# Notebook: an antibody Fv against the pilus assembly protein PilZ

## The starting pose

The target is PilZ, a pilus assembly protein from Burkholderiales. The binder is an antibody Fv with one heavy and one light variable domain. Every structure and effect here is computed, not measured: each reported change rests on how a structure prediction model scores the interface. Residues are numbered sequentially along each chain.

Target sequence: MSTPPAASTAPRPSVIQLAIKEKAALYAAYIPLFADGGMFIPTTRDYKLGDDVYVLLSLPEDLQRYPVAGKVAWVTPARAAANRTQGVGIRFPADDKSKALKTKIEQILGAHLGSERPTQTI

Starting design, heavy then light chain: VH: QVHLEESGGGLVKPGGSLRLSCVASGFIFDDYSMSWIRQAPGKGLEWLSYISYSGKTTSNADSMKGRFTISRDNARSSLYLQVHSLRVEDTAVYYCARGRPTLFKSDNAFAHWGQGTLVTVSS VL: QSALTQPPSASGTPGQRVTISCSGSSSIIDDTGIHWYQQLPGTAPKLLIYSDNKRPSGVPDRFSGSRSGTSASLAISGLRSEDEADYYCAAELSGSNRWVFGTGTKVTVL

In the starting model the heavy chain does most of the work. Its CDR-H1 lies along target Lys23 and Ala24, with heavy Asp31 also reaching His112 and Arg117, while heavy Ser33 hydrogen-bonds to Glu22. CDR-H2 gathers around target Glu61. CDR-H3 runs beside a greasy strand surface, where heavy Leu103 and Phe104 meet Leu18, Ile20 and Pro42. The light chain adds Glu92 and Asn97, both at target Lys21.

## The CDR-H1 and CDR-H2 loops

The first round makes one mutation, heavy I28P in CDR-H1. It is a poorer predicted binder, so the start remains the running best. Ile28 rests against target Arg117, and Pro28 hardly reaches it. The smaller hydrophobic contact probably explains the drop. A backbone hydrogen bond from heavy Ser54 to Glu61 also disappears.

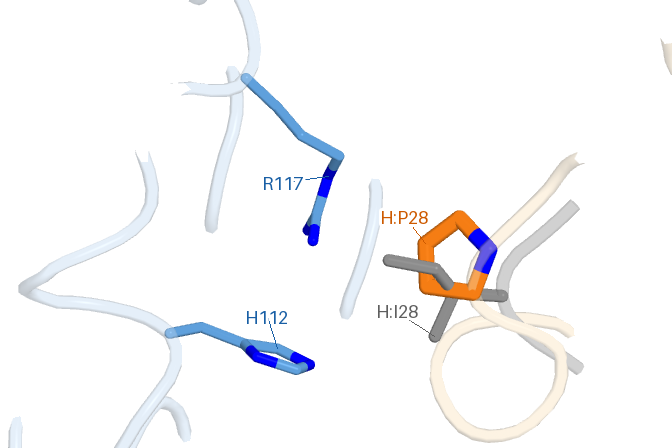
Heavy I28P near target His112 and Arg117, with the old side chain in gray, the new one in orange and the target's residues in blue. These views use one predicted model apiece and draw its polar contacts as dashes; the description keeps to bonds found in a majority of the models.

The next round combines heavy D30L, Y53L, S54D and P101A. Computed binding goes down sharply, and none of the four is kept. In the running best, Tyr53 lies against target Lys23, Pro60 and Glu61 and hydrogen-bonds to Glu61, Ser54 also bonds to Glu61, Pro101 sits on Ala25, and Asp30 only grazes Lys23. The model gives the variant no dependable placement, so its contacts cannot explain the fall or say which mutation matters most.

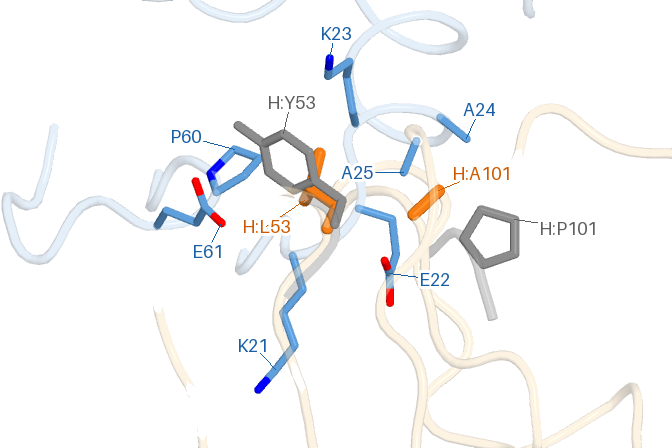
Heavy Y53L and P101A, laid onto the earlier design's pose, near target Lys21, Glu22, Lys23, Ala24, Ala25, Pro60 and Glu61.

## Around Glu22, Lys23 and Glu61

Heavy G99F, at the start of CDR-H3, is tested alone. It comes out ahead in the prediction and becomes the running best. The listed contacts do not show why: residue 99 only skims target Glu22, as glycine or as phenylalanine.

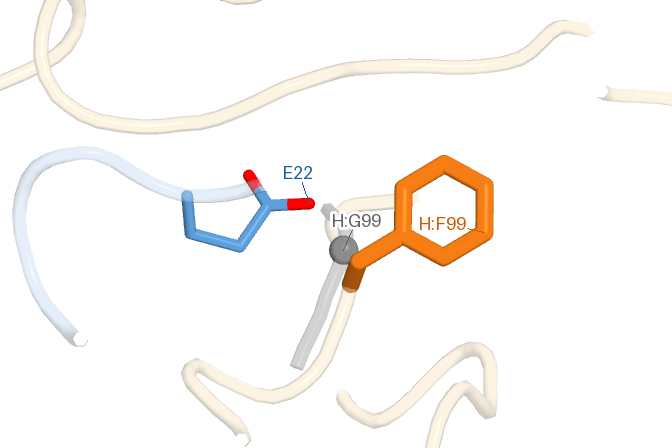
Heavy G99F beside target Glu22.

Heavy D31L and Y50H are then tried together. The pair is predicted to bind far more weakly and is dropped. Asp31 had formed salt bridges with target Lys23 and Arg117 and a hydrogen bond to His112. Leu31 keeps the backbone bonds to Lys23 and Ala24 but loses all of those side-chain links. An uncharged side chain is likely a poor match for this basic patch, though Y50H, which gives up a light touch on Lys21, may share the blame.

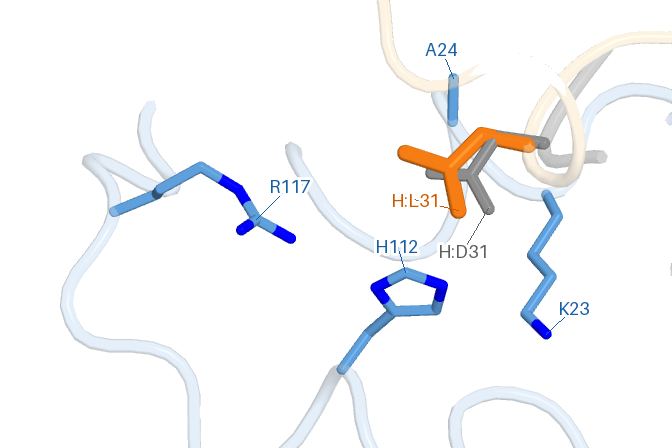
Heavy D31L near target Lys23, Ala24, His112 and Arg117.

Heavy Y53D and F99I come next, as a pair. Predicted binding is greatly reduced, and the running best stands. Asp53 gains a salt bridge with target Lys23, yet it gives up the tyrosine's contact with Pro60 and its hydrogen bond to Glu61. It now sits close to Glu61, and repulsion between the two negative charges may outweigh the gain. Residue 99 still makes only slight contact with Glu22, so its part is unclear.

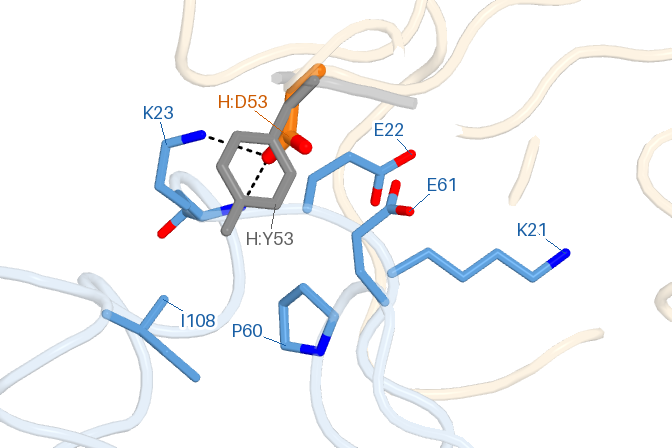
Heavy Y53D near target Lys21, Glu22, Lys23, Pro60, Glu61 and Ile108.

## Lys21, Glu22 and Glu61

This round joins heavy F99R to three light-chain mutations in CDR-L3: E92W, N97Y and W99E. Together they make a much poorer predicted binder, and all are set aside. Light Tyr97 keeps the hydrogen bond to target Lys21 and adds packing, but Trp92 loses Glu92's salt bridge with that lysine, and Glu99 does not replace it. Losing that charge pairing may contribute. Heavy Tyr53 and Ser54 also lose bonds to Glu61, and no single mutation can be singled out.

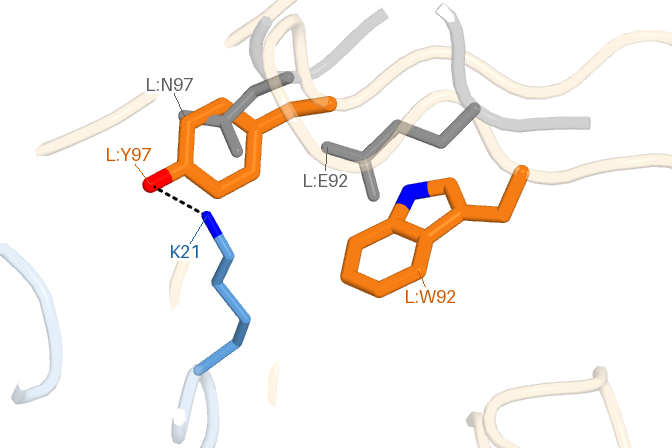
Light N97Y and E92W near target Lys21.

Heavy S52K, in CDR-H2, is a single mutation. It is predicted to bind far more weakly, so Ser52 stays. Ser52 sits against target Glu61 and hydrogen-bonds to it. A lysine could in principle pair with that acid, so charge alone does not account for the loss; the much longer side chain may simply not fit. The variant's placement is too uncertain to check this.

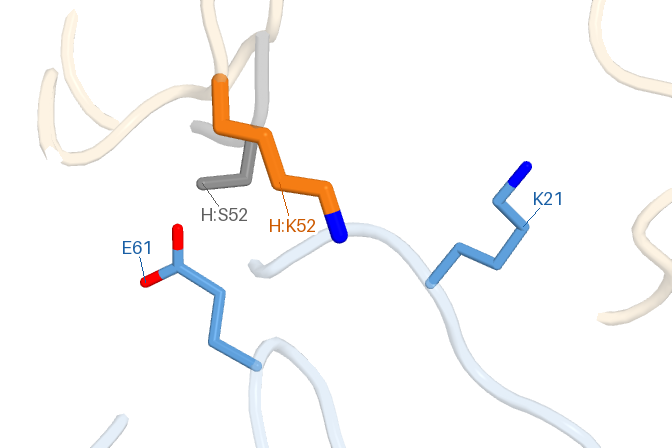
Heavy S52K near target Lys21 and Glu61.

Heavy R100L, in CDR-H3, is also made alone. Computed binding is essentially unchanged, and Arg100 is retained. Either side chain makes only marginal contact with target Glu22, which fits an outcome without a clear gain or loss.

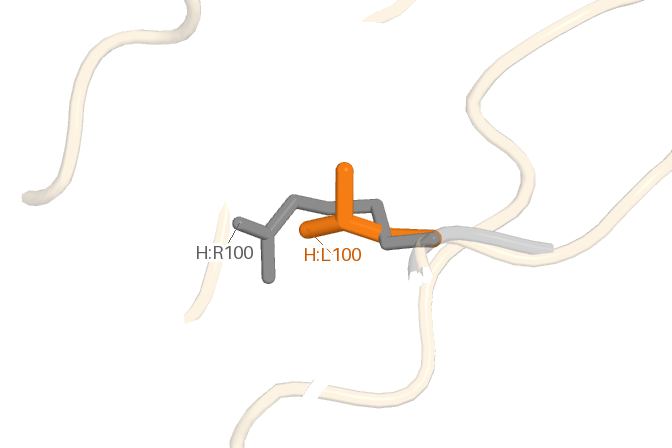
Heavy R100L in CDR-H3, where no target residue is close enough to be drawn.

Heavy Y53A and R100K are paired in the following round. The pair falls far behind in the prediction, and neither is carried forward. Ala53 retains only a faint contact with target Glu61, losing the tyrosine's hydrogen bond and its broad contact with Lys23 and Pro60. That loss of size and polarity is the likelier cause, since Arg100 had little contact to lose, but the pairing leaves some doubt.

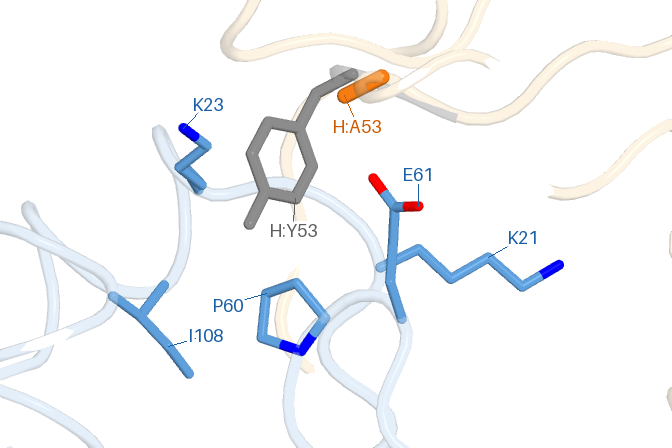
Heavy Y53A near target Lys21, Lys23, Pro60, Glu61 and Ile108.

## The strand surface and its borders

Heavy L103V and F104Y change neighboring residues in CDR-H3. The pair is a better predicted binder and becomes the running best. Val103 keeps its backbone bonds with target Ala19 and its packing on Ile20 and Pro42; it gains Leu18 but loses Ala25 and Ala29. Tyr104 holds the phenylalanine's contacts with Leu18 and Pro42 and adds a hydrogen bond to the backbone of Pro42. That added polar link may help, though the two effects are not separated.

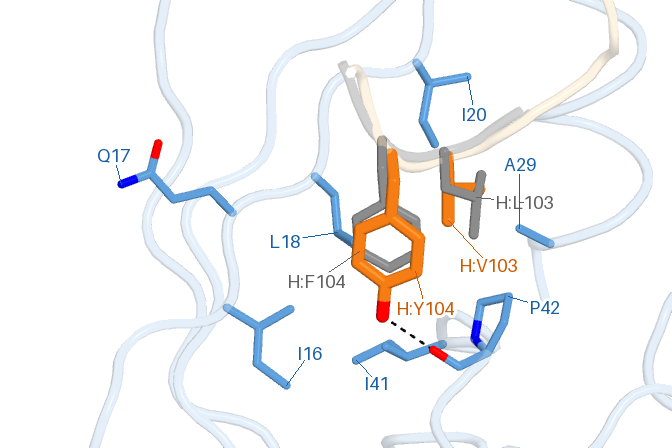
Heavy L103V and F104Y near target Ile16, Gln17, Leu18, Ile20, Ala29, Ile41 and Pro42.

Four mutations now arrive together: heavy D31E, T102S and K105I, and light E92Y. Predicted binding is improved, and all four enter the running best. Glu31 keeps the contacts with target Lys23, Ala24 and His112 and forms a salt bridge with Arg117. Ile105 now packs on Lys21, while Ser102 touches its surroundings as lightly as Thr102 did. Light Tyr92 gives up Glu92's salt bridge with Lys21. Keeping an acid at 31 suits the basic patch, but the gain belongs to the group.

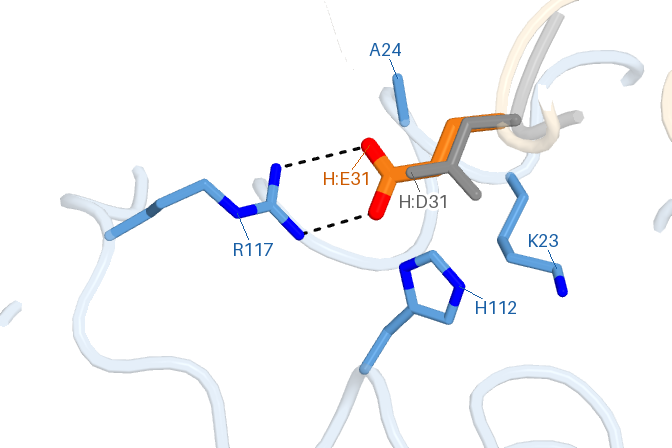
Heavy D31E near target Lys23, Ala24, His112 and Arg117.

Heavy I28V and Y104I are tested as a pair. Computed binding goes down, and both are left out. Val28 still rests on target Arg117. Ile104 keeps Pro42 but loses Leu18 and the hydrogen bond to Pro42's backbone, so the missing polar, aromatic side chain is the more likely reason. Small gains elsewhere do not make up the difference.

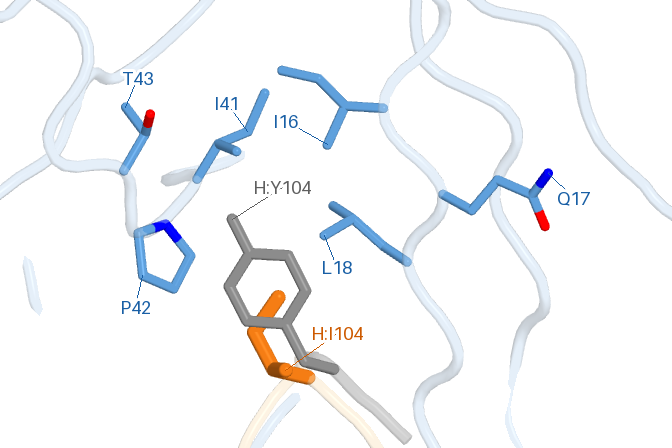
Heavy Y104I near target Ile16, Gln17, Leu18, Ile41, Pro42 and Thr43.

## Back to Lys21 and Glu22

Heavy N108S and light Y92I go in together. Predicted binding is about the same, and the running best is kept. Asn108 had only light contact with target Lys21 and Glu22, and Ser108 has none that lasts; light residue 92 skims Lys21 in both forms. Such weak contacts may matter little, even though heavy Tyr50 and light Trp99 also lose packing on Lys21.

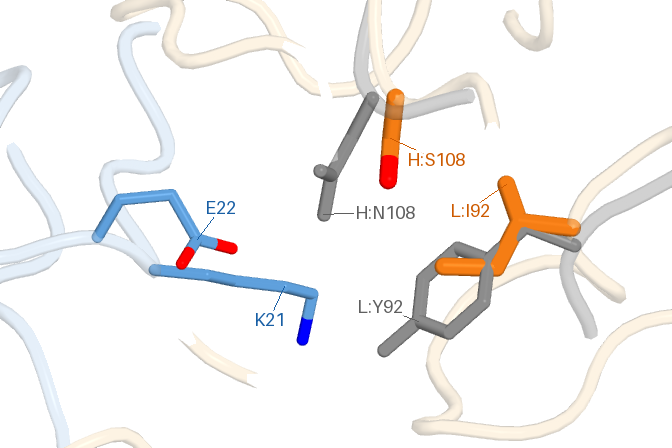
Heavy N108S and light Y92I near target Lys21 and Glu22.

Heavy Y32K, S33D, F99Y and P101M form the next set. It is predicted to bind far more weakly, and none is adopted. Tyr32 rests on target Ala24, Ser33 hydrogen-bonds to Glu22, and Pro101 packs on Glu22 and Ala25. An aspartate at 33 would put a negative charge near Glu22, a plausible problem. The model cannot place this variant reliably, however, so the cause stays open.

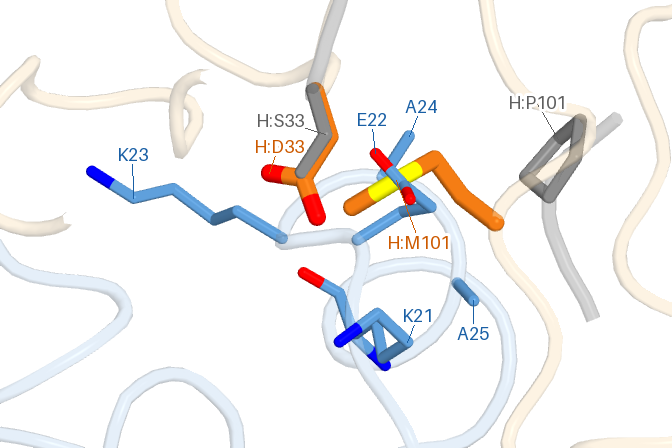
Heavy P101M and S33D, laid onto the earlier design's pose, near target Lys21, Glu22, Lys23, Ala24 and Ala25.

## The final design

The overall best is the design that took in heavy D31E, T102S and K105I with light E92Y, on top of heavy G99F, L103V and F104Y. Its computed binding is far better than the start's, and its interface is predicted with confidence. Whether it binds in reality is unknown.

Final design, heavy then light chain: VH: QVHLEESGGGLVKPGGSLRLSCVASGFIFDEYSMSWIRQAPGKGLEWLSYISYSGKTTSNADSMKGRFTISRDNARSSLYLQVHSLRVEDTAVYYCARFRPSVYISDNAFAHWGQGTLVTVSS VL: QSALTQPPSASGTPGQRVTISCSGSSSIIDDTGIHWYQQLPGTAPKLLIYSDNKRPSGVPDRFSGSRSGTSASLAISGLRSEDEADYYCAAYLSGSNRWVFGTGTKVTVL

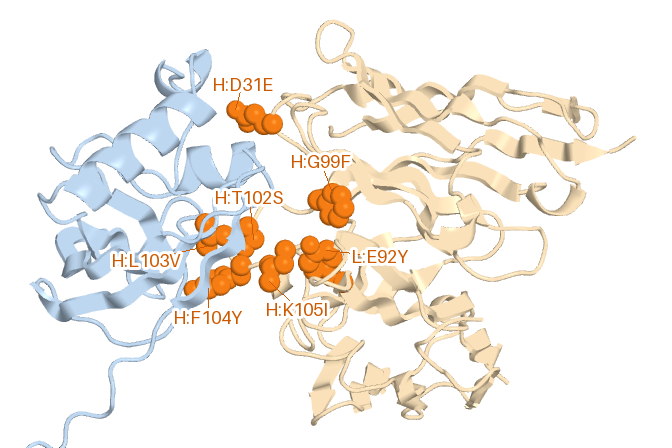
The whole final complex, with the target in pale blue, the binder in pale orange and the side chains that differ from the start as orange spheres.

## What this target wants from a binder

The predictions favor a heavy chain that matches a mixed surface. At heavy 31, facing target Lys23, His112 and Arg117, they favor an acid: aspartate and glutamate both serve, while leucine appears only in a much weaker pair. At heavy 28, a hydrophobic side chain that covers Arg117 is preferable to proline.

Near target Glu61, small, polar Ser52 is favored over lysine, the clearest single result in CDR-H2. Tyr53 looks important too: leucine, aspartate and alanine all sit in far weaker variants, though never alone. Added acids near Glu22 or Glu61 are best avoided, with the same caution.

Along Leu18, Ile20 and Pro42, the predictions favor valine at heavy 103 and tyrosine at 104, which joins hydrophobic contact to a hydrogen bond. Phenylalanine at heavy 99 helps for reasons the contacts do not reveal. Heavy 100 tolerates leucine, and light 92 does not seem to need its original acid. Design effort is better spent on the residues that hold Lys23, Glu61 and the strand surface than on those that only graze the target.